The target is an NlpC/P60 family protein from Veillonellaceae.

Target sequence: MVNIDDLIGVPYVNGGRDCETGLDCWGLVREYYRRAGIKLPKHLIDIKRVDAIMAEIDSNKHKWLELETPEVGCVVLLRLIGNPLPSHCGIYVGYGEFMHAVQTAVQIDRVSRWGPRVIGYFKPKEGAYPHV

Starting minibinder: MATEEEEQLIRRIKYYLLFVKNNSEHVAKILKKLAEENEGVSEEEVKELEIIIEDLQKALENAEELLEELREEVKK

Modelled complex:
């Protein structure tokens, strides 16, 4: 099981990719998978959060398996209020809860509170990304 | 020994309490820097602190809800 204890409460930083100084939503997903031994693309800091999510999950669908039922460690893909596109993401932690980086910090939230804004659950296919 | 249902509740309570602990440590660093600034604290900075405190309160409320579920589970 991937240890997430020190990720909970890390400050939100737009474009953040370092769990010591701050994370955004893709940065958190990336760090989770790094701890699981999988290197996901960084997507440079000059790329908007939405663009990073779109570039990876939507544009590289062949590398991702969509799940009907969430599993611990899978990506929860979401849309923010007022945005029709995939615009947010987090990591499922079980029992209807997920971890995500939002303003002001990485926190646990309930999938049910997002309701129709939950797009789906995804995990990288075996062998789709390099090991770390 | 704890049952599977008790174990998952305990772990989830831990996550919310870890948020309170870890986020407060980060906020303490922010507050120290604000107190050291030559310029006064802005209204926007106060609003940000207000949101942080609200998030801490919500995390504690969630932990309390799960503790009540744990209490009911233990009675089974």
């Amino acid at each position: 099981m991937v240890n997430i204890d020190d990720l909970i409460g890390v400050p939100y930083v737009n474009g953040g990719r370092d769990c010591e100084t701050g994370l955004d939503c893709w940065g958190l997903v990336r760090e989770y998978y790094r701890r699981a031994g999988i290197k996901l693309p960084k997507h440079l800091i000059d790329i908007k959060r939405v663009d990073a999510i779109m570039a990876e999950i939507d544009s590289n669908k062949h590398k991702w398996l969509e799940l009907e039922t969430p599993e611990v460690g899978c990506v929860v893909l979401l849309r923010l209020i007022g945005n029709p596109l995939p615009s947010h993401c987090g990591i499922y932690v079980g029992y209807g809860e997920f971890m995500h980086a939002v303003q002001t910090a990485v926190q646990i939230d309930r999938v049910s509170r997002w309701g129709p804004r939950v797009i789906g659950y995804f995990k990288p296919k075996e062998g789709a990304y390099p090991h770390v | 020994m704890a049952t599977e249902e008790e174990e998952q509740l305990i772990r989830r309570i831990k996550y919310y309490l870890l948020f309170v602990k870890n986020n407060s440590e980060h906020v303490a660093k922010i507050l120290k820097k604000l107190a050291e600034e030559n310029e006064g604290v802005s209204e926007e900075e106060v609003k940000e602190l207000e949101i942080i405190i609200e998030d801490l309160q919500k995390a504690l409320e969630n932990a309390e809800e799960l503790l009540e579920e744990l209490r009911e589970e233990v009675k089974k």

All structures and binding effects here are computed from modelled interfaces, not measured.

The first variant carries H26F, and its predicted effect on binding is strongly unfavorable. In the binder's first helix, His26 rests against the target's Pro11, and phenylalanine does the same. The contacts don't explain the drop, though the site may prefer a smaller, more polar ring.

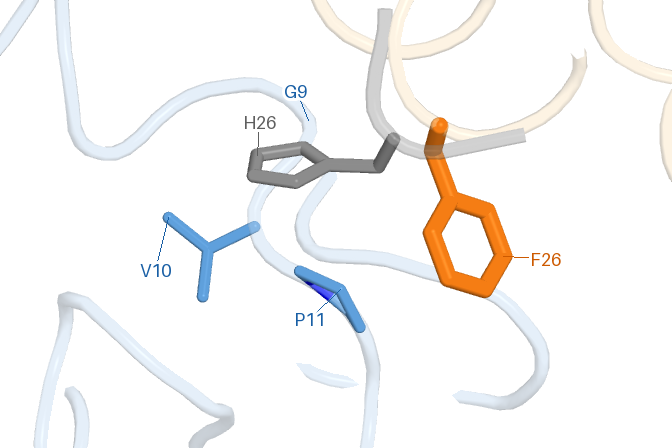
H26F near target Gly9, Val10 and Pro11, with the old side chain in gray, the new one in orange and target residues in blue. Here and below, any dashes link polar atoms that lie close in one sampled model; some don't hold up in repeat predictions, and the text doesn't count them.

Together, Y16H, F19I and E65A are expected to make the binder far less potent. Tyr16 hydrogen-bonds to target Glu97, Phe19 covers a patch formed by target Ile8, Gly9 and Ala105 through Gln107, and Glu65, in the second helix, forms a salt bridge with target Arg110. With all three replaced, the binder has no reliable placement, and no single change can be blamed.

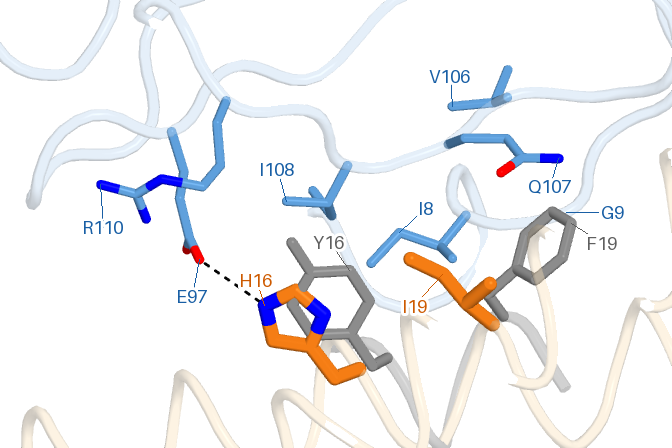
F19I and Y16H with target Ile8, Gly9, Glu97 and Ile108.

Next comes D55T, and the computed verdict is essentially neutral. Asp55, in the second helix, only grazes target Thr104 and Gln107, and threonine still grazes Gln107. Little seems to depend on it in this pose, and the working design keeps aspartate.

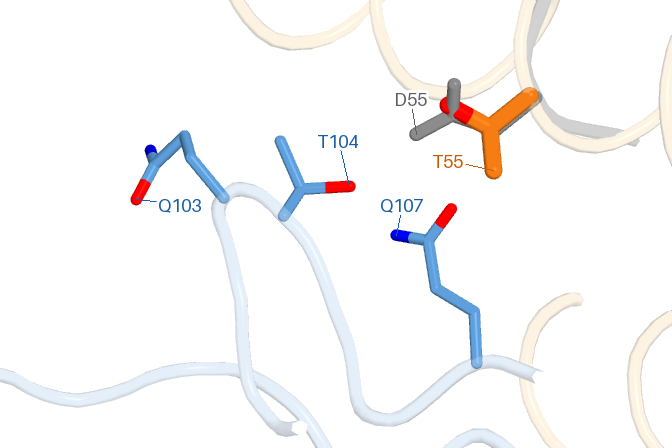
D55T beside target Gln103, Thr104 and Gln107.

The modelled effect of L66P is severely detrimental. Neither residue at this second-helix position holds a steady contact with the target. Proline lacks the backbone NH that helices rely on, so it may distort the binder, outweighing new contacts elsewhere with target Val93 and Thr104.

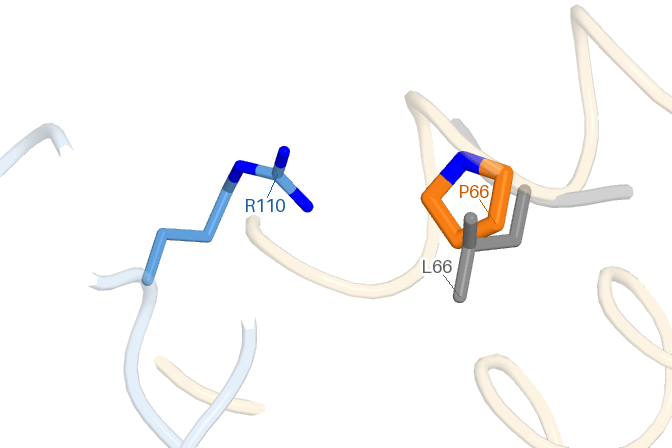
L66P with target Arg110.

The R12K variant loses much of its predicted affinity. Arg12, in the first helix, leans on target Tyr95 and forms a salt bridge with Glu97, although it also lies near the target's positive Arg110. Lysine preserves the charge, yet no convincing complex emerges. Arginine's longer reach or broad, flat tip may matter more than charge alone.

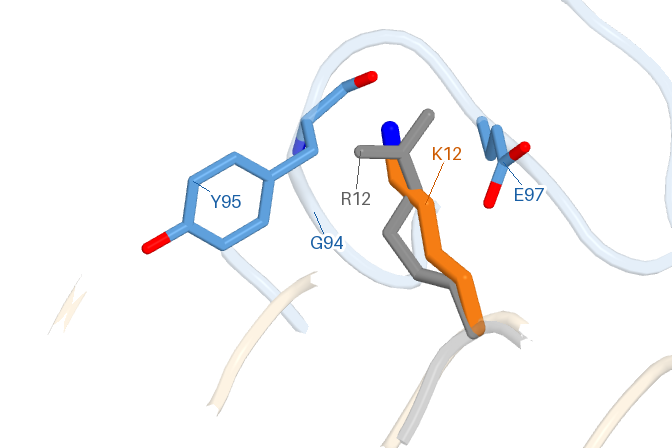
R12K laid onto the earlier design's pose, near target Gly94, Tyr95 and Glu97.

For Y16V, I52F and N62K combined, the prediction is strongly unfavorable. The binder's placement becomes uncertain, so only the old contacts offer clues. Valine cannot make Tyr16's hydrogen bond to target Glu97, phenylalanine adds bulk where Ile52 meets target Thr104, and lysine puts a positive charge where Asn62 brushes target Arg110 and Arg113. Any of these could contribute.

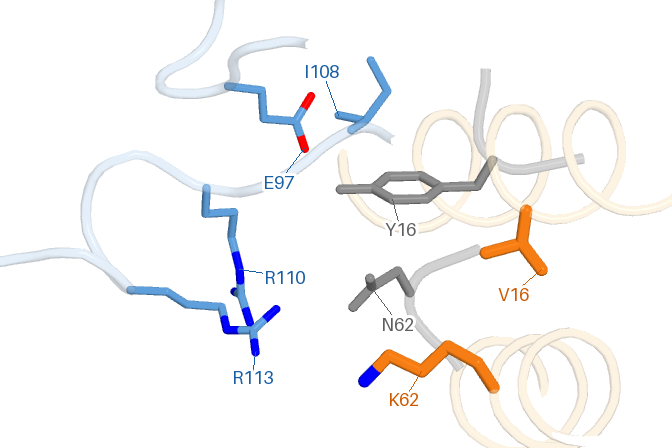
Y16V and N62K with target Glu97, Ile108, Arg110 and Arg113.

Y16K alone is predicted to make the binder more potent. Lysine gives up tyrosine's hydrogen bond to target Glu97 and only skims Ile108. Meanwhile, contacts shift along the first helix: binder Arg11 picks up target Tyr95 as Arg12 leaves it, Leu18 reaches target Ile8, Asn23 meets target Gly9, and Tyr15 leaves target Ile4. A flexible side chain may let the helix settle better, with a charge that suits the nearby glutamate. The earlier histidine and valine came with other changes, so they don't test this idea. Y16K enters the working design.

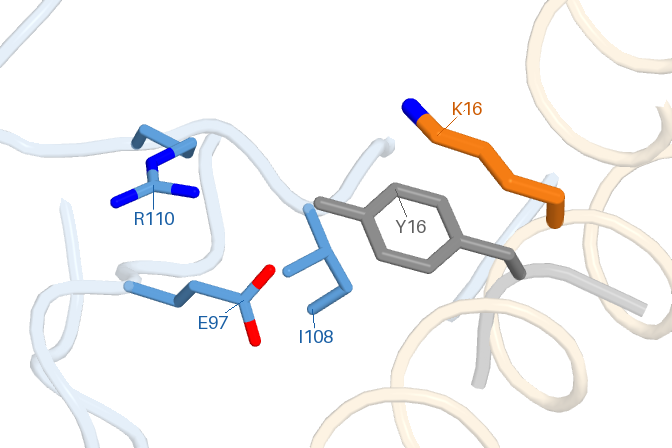
Y16K beside target Glu97, Ile108 and Arg110.

On this new background, the computed verdict on N23Q is highly detrimental. The binder's Asn23 sits against target Gly9 and hydrogen-bonds to its backbone. Glutamine has the same amide group one carbon farther out, and it loses that bond, leaving only glancing contacts with target Gly9, Thr104 and Ala105. Binder Phe19, His26 and Ile52 lose contacts too, suggesting that length matters here.

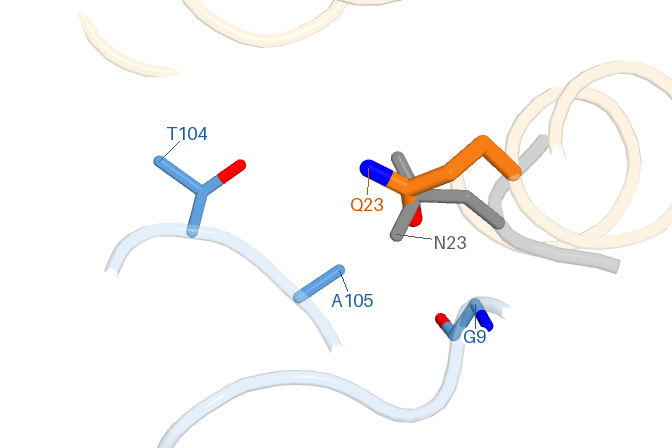
N23Q with target Gly9, Thr104 and Ala105.

The effect of L18V is a steep fall in predicted binding. Leu18, in the first helix, lies against target Asp5 and Ile8, while the variant finds no dependable binding position. Valine is shorter and less suited to helices, so it may fail to span the gap.

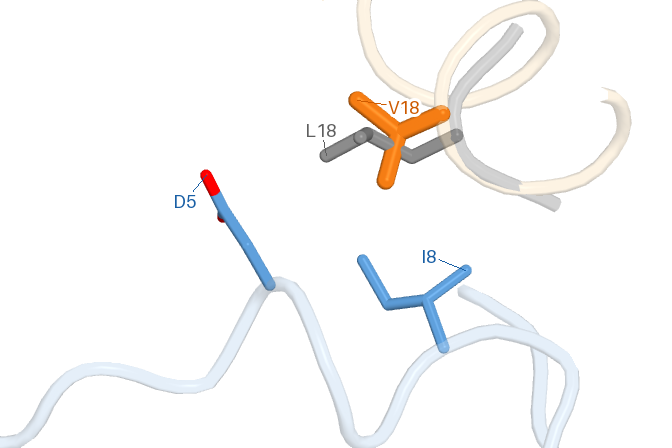
L18V beside target Asp5 and Ile8.

The variant with I51T, I52R and L56T loses a great deal of modelled affinity. In the second helix, positions 51 and 52 still touch target Thr104, and arginine even adds a hydrogen bond to its backbone. Position 56 has no lasting target contact either way. However, binder Asn23 loses its hold on target Gly9, and His26 leaves target Val10. Replacing three hydrophobic residues with polar ones may disturb how the helices support each other.

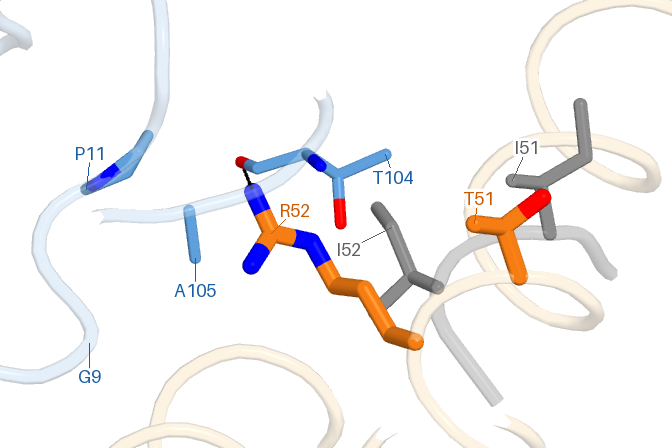
I52R and I51T with target Gly9, Pro11, Thor104 and Ala105.

F19V comes out as very unfavorable in the predictions. The binder's Phe19 bridges the target's Ile8–Gly9 loop and the stretch from Ala105 to Gln107. With valine, no trustworthy arrangement appears, plausibly because a short side chain branching next to the backbone cannot cover both surfaces.

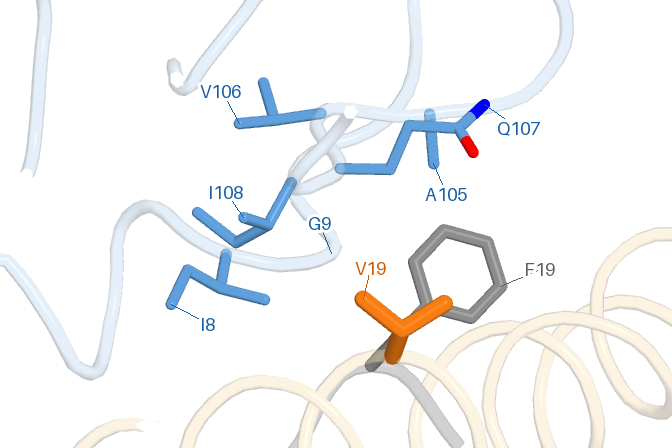
F19V among target Ile8, Gly9, Ala105, Val106 and Gln107.

L66Y is expected to leave the binder about equally potent. Leucine makes no steady target contact, and tyrosine just reaches target Arg110. This tolerance for a large ring supports the idea that proline's trouble here lies in the backbone. The working design retains Leu66.

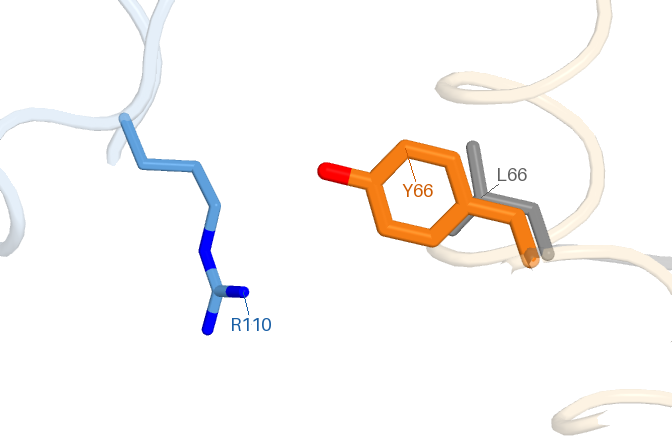
L66Y with target Arg110.

Combining N22D, N23A and I51Q draws a strongly detrimental prediction. Binder Asn22 hydrogen-bonds to the backbone of target Asp5 and Ile8, Asn23 does so with target Gly9, and Ile51 touches target Thor104. The variant has no well-defined pose. Neither aspartate nor alanine can donate asparagine's side-chain hydrogen bonds, a plausible cause, although the three changes aren't separated.

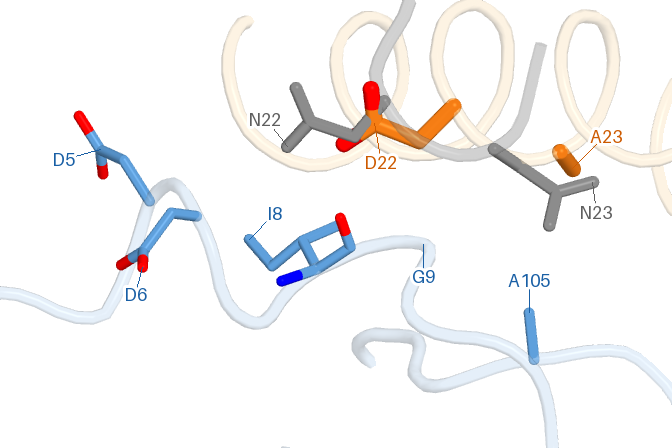
N22D and N23A near target Asp5, Asp6, Ile8 and Gly9.

The computed effect of I52L is detrimental, though less drastically so. Leucine keeps isoleucine's contact with target Thr104, but binder His26 loses touch with target Val10. Moving a branch point in the second helix may be enough to nudge the first.

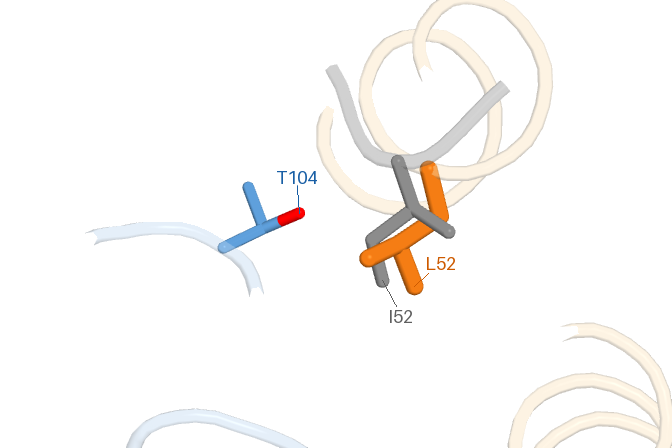
I52L beside target Thr104.

The variant carrying R12W, F19L and I51L gains predicted affinity. Trp12 trades arginine's salt bridge with target Glu97 for a hydrogen bond, and lies across the target's Glu97, Ile108, Asp109 and Arg110. It also removes a positive charge from beside that arginine. Leu19 and Leu51 make lighter contacts than their predecessors. Elsewhere, binder Tyr15 leaves target Ile8 and hydrogen-bonds to Glu97, while His26 reaches target Glu20. A broad, neutral ring on the target's strands is an appealing explanation, but no variant isolates it. All three changes join the working design.

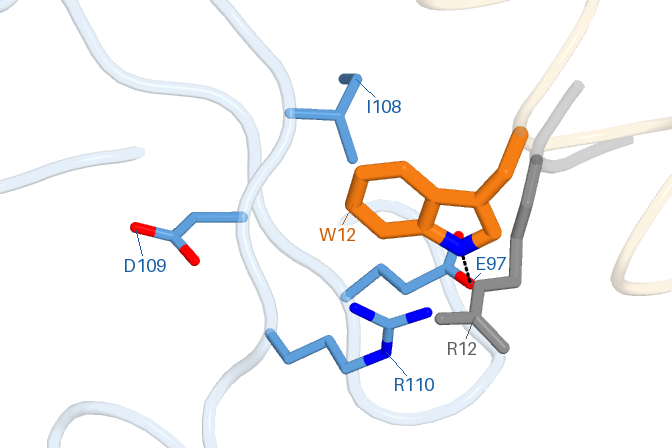
R12W with target Glu97, Ile108, Asp109 and Arg110.

From there, L19V is modelled as highly unfavorable. Binder Leu19 lightly touches target Ile8, Gly9, Ala105 and Val106, and valine no longer reaches Ala105. The first helix gains contacts with target Gly9 and Glu20, but binder Asp55 loses the hydrogen bond it now makes to the backbone of target Thr104. Again, valine may be the wrong shape to bridge this patch.

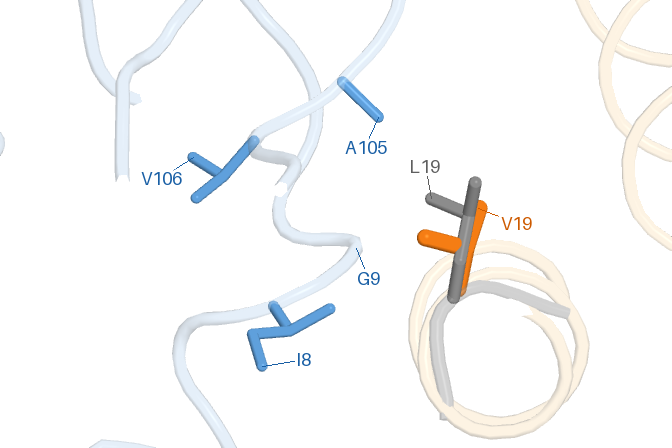
L19V among target Ile8, Gly9, Ala105 and Val106.

R11M, Y15F and L19Q together are predicted to make the binder much less potent. Methionine cannot keep Arg11's salt bridge to target Glu97, phenylalanine lacks Tyr15's hydroxyl for bonding to that same glutamate, and glutamine brings a polar group to Leu19's largely nonpolar patch. The resulting pose is uncertain, as is each change's share of the loss.

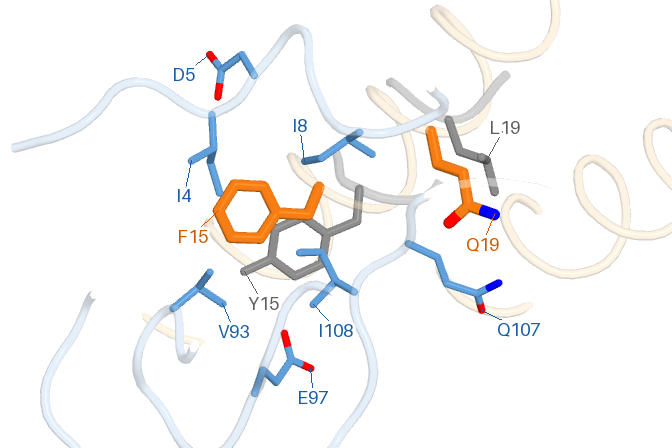
Y15F and L19Q with target Ile8, Glu97, Gln107 and Ile108.

For Y15A, H26Y and I52L, the computed verdict is severely detrimental. Alanine removes the ring with which Tyr15 meets target Glu97 and Ile108, tyrosine enlarges the side chain facing target Val10, Pro11 and Glu20, and leucine reshapes the one beside target Thr104. No reliable complex results. I52L hurts on its own in the earlier working design, but all three could matter here.

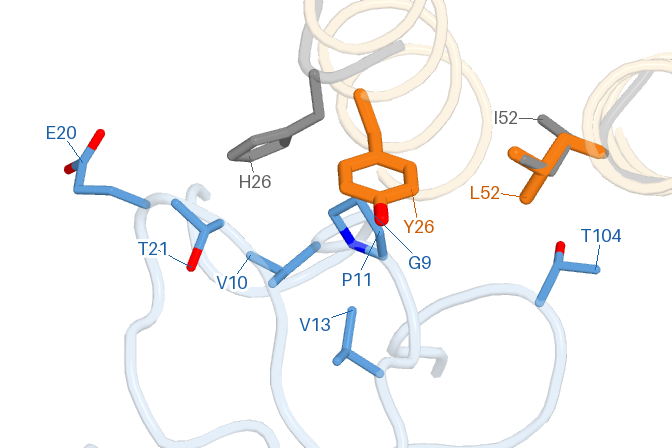
H26Y and I52L laid onto the earlier design's pose, with target Val10, Pro11, Glu20 and Thr104.

The effect of N22F is a large loss of predicted binding. The binder's Asn22 hydrogen-bonds to the backbone of target Asp5 and Ile8, and the variant cannot be placed with confidence. A phenyl ring offers no such bonds and is probably too bulky so close to the target's main chain.

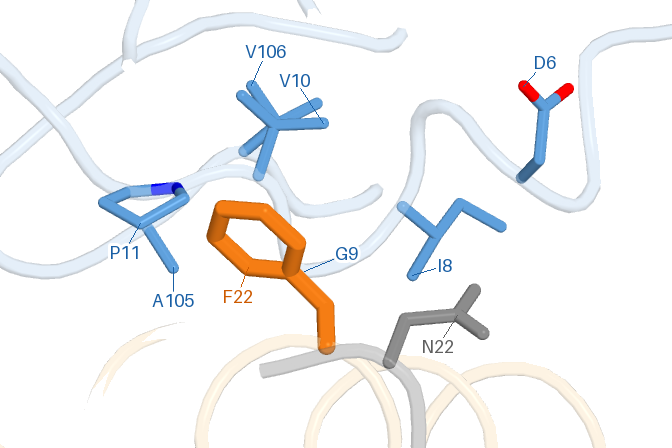
N22F laid onto the earlier design's pose, near target Asp6, Ile8, Gly9 and Val10.

The best design overall carries R12W, Y16K, F19L and I51L. Its interface is confidently modelled, and it is predicted to bind far better than the starting minibinder.

Final sequence: MATEEEEQLIRWIKYKLLLVKNNSEHVAKILKKLAEENEGVSEEEVKELELIIEDLQKALENAEELLEELREEVKK

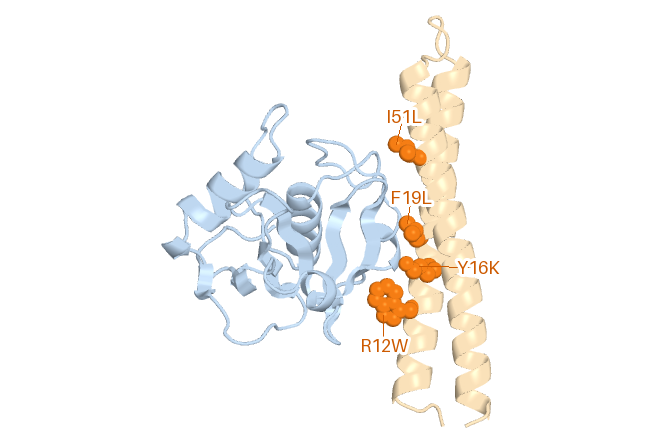
The whole final complex, with the target in pale blue, the binder in pale orange and side chains that differ from the start as orange spheres.

Against this target, the predictions favor a first helix that engages two areas. At the target's strands, binder Arg11, Trp12 and Tyr15 surround Glu97 with a positive charge and hydrogen-bonding aromatic side chains, and lysine is preferred to tyrosine at position 16. Along the target's Asp5 to Pro11 stretch, the binder does best with leucine at 18, short amides at 22 and 23 to bond to the backbone, and histidine at 26. Binder Lys14 and Lys29 add salt bridges to target Asp5 and Glu20. Between the two areas, position 19 suits a sizeable hydrophobic residue, either phenylalanine or, alongside Trp12 and Leu51, leucine. The second helix holds target Thor104 through Ile52 and Asp55.

The predictions disfavor valine at binder positions 18 and 19, phenylalanine at 22 and 26, proline at 66, and making the second helix's hydrophobic 51, 52 and 56 polar together. They also argue for care with conservative swaps: R12K, N23Q and I52L each preserve the chemistry, alter the reach or shape, and lose predicted affinity.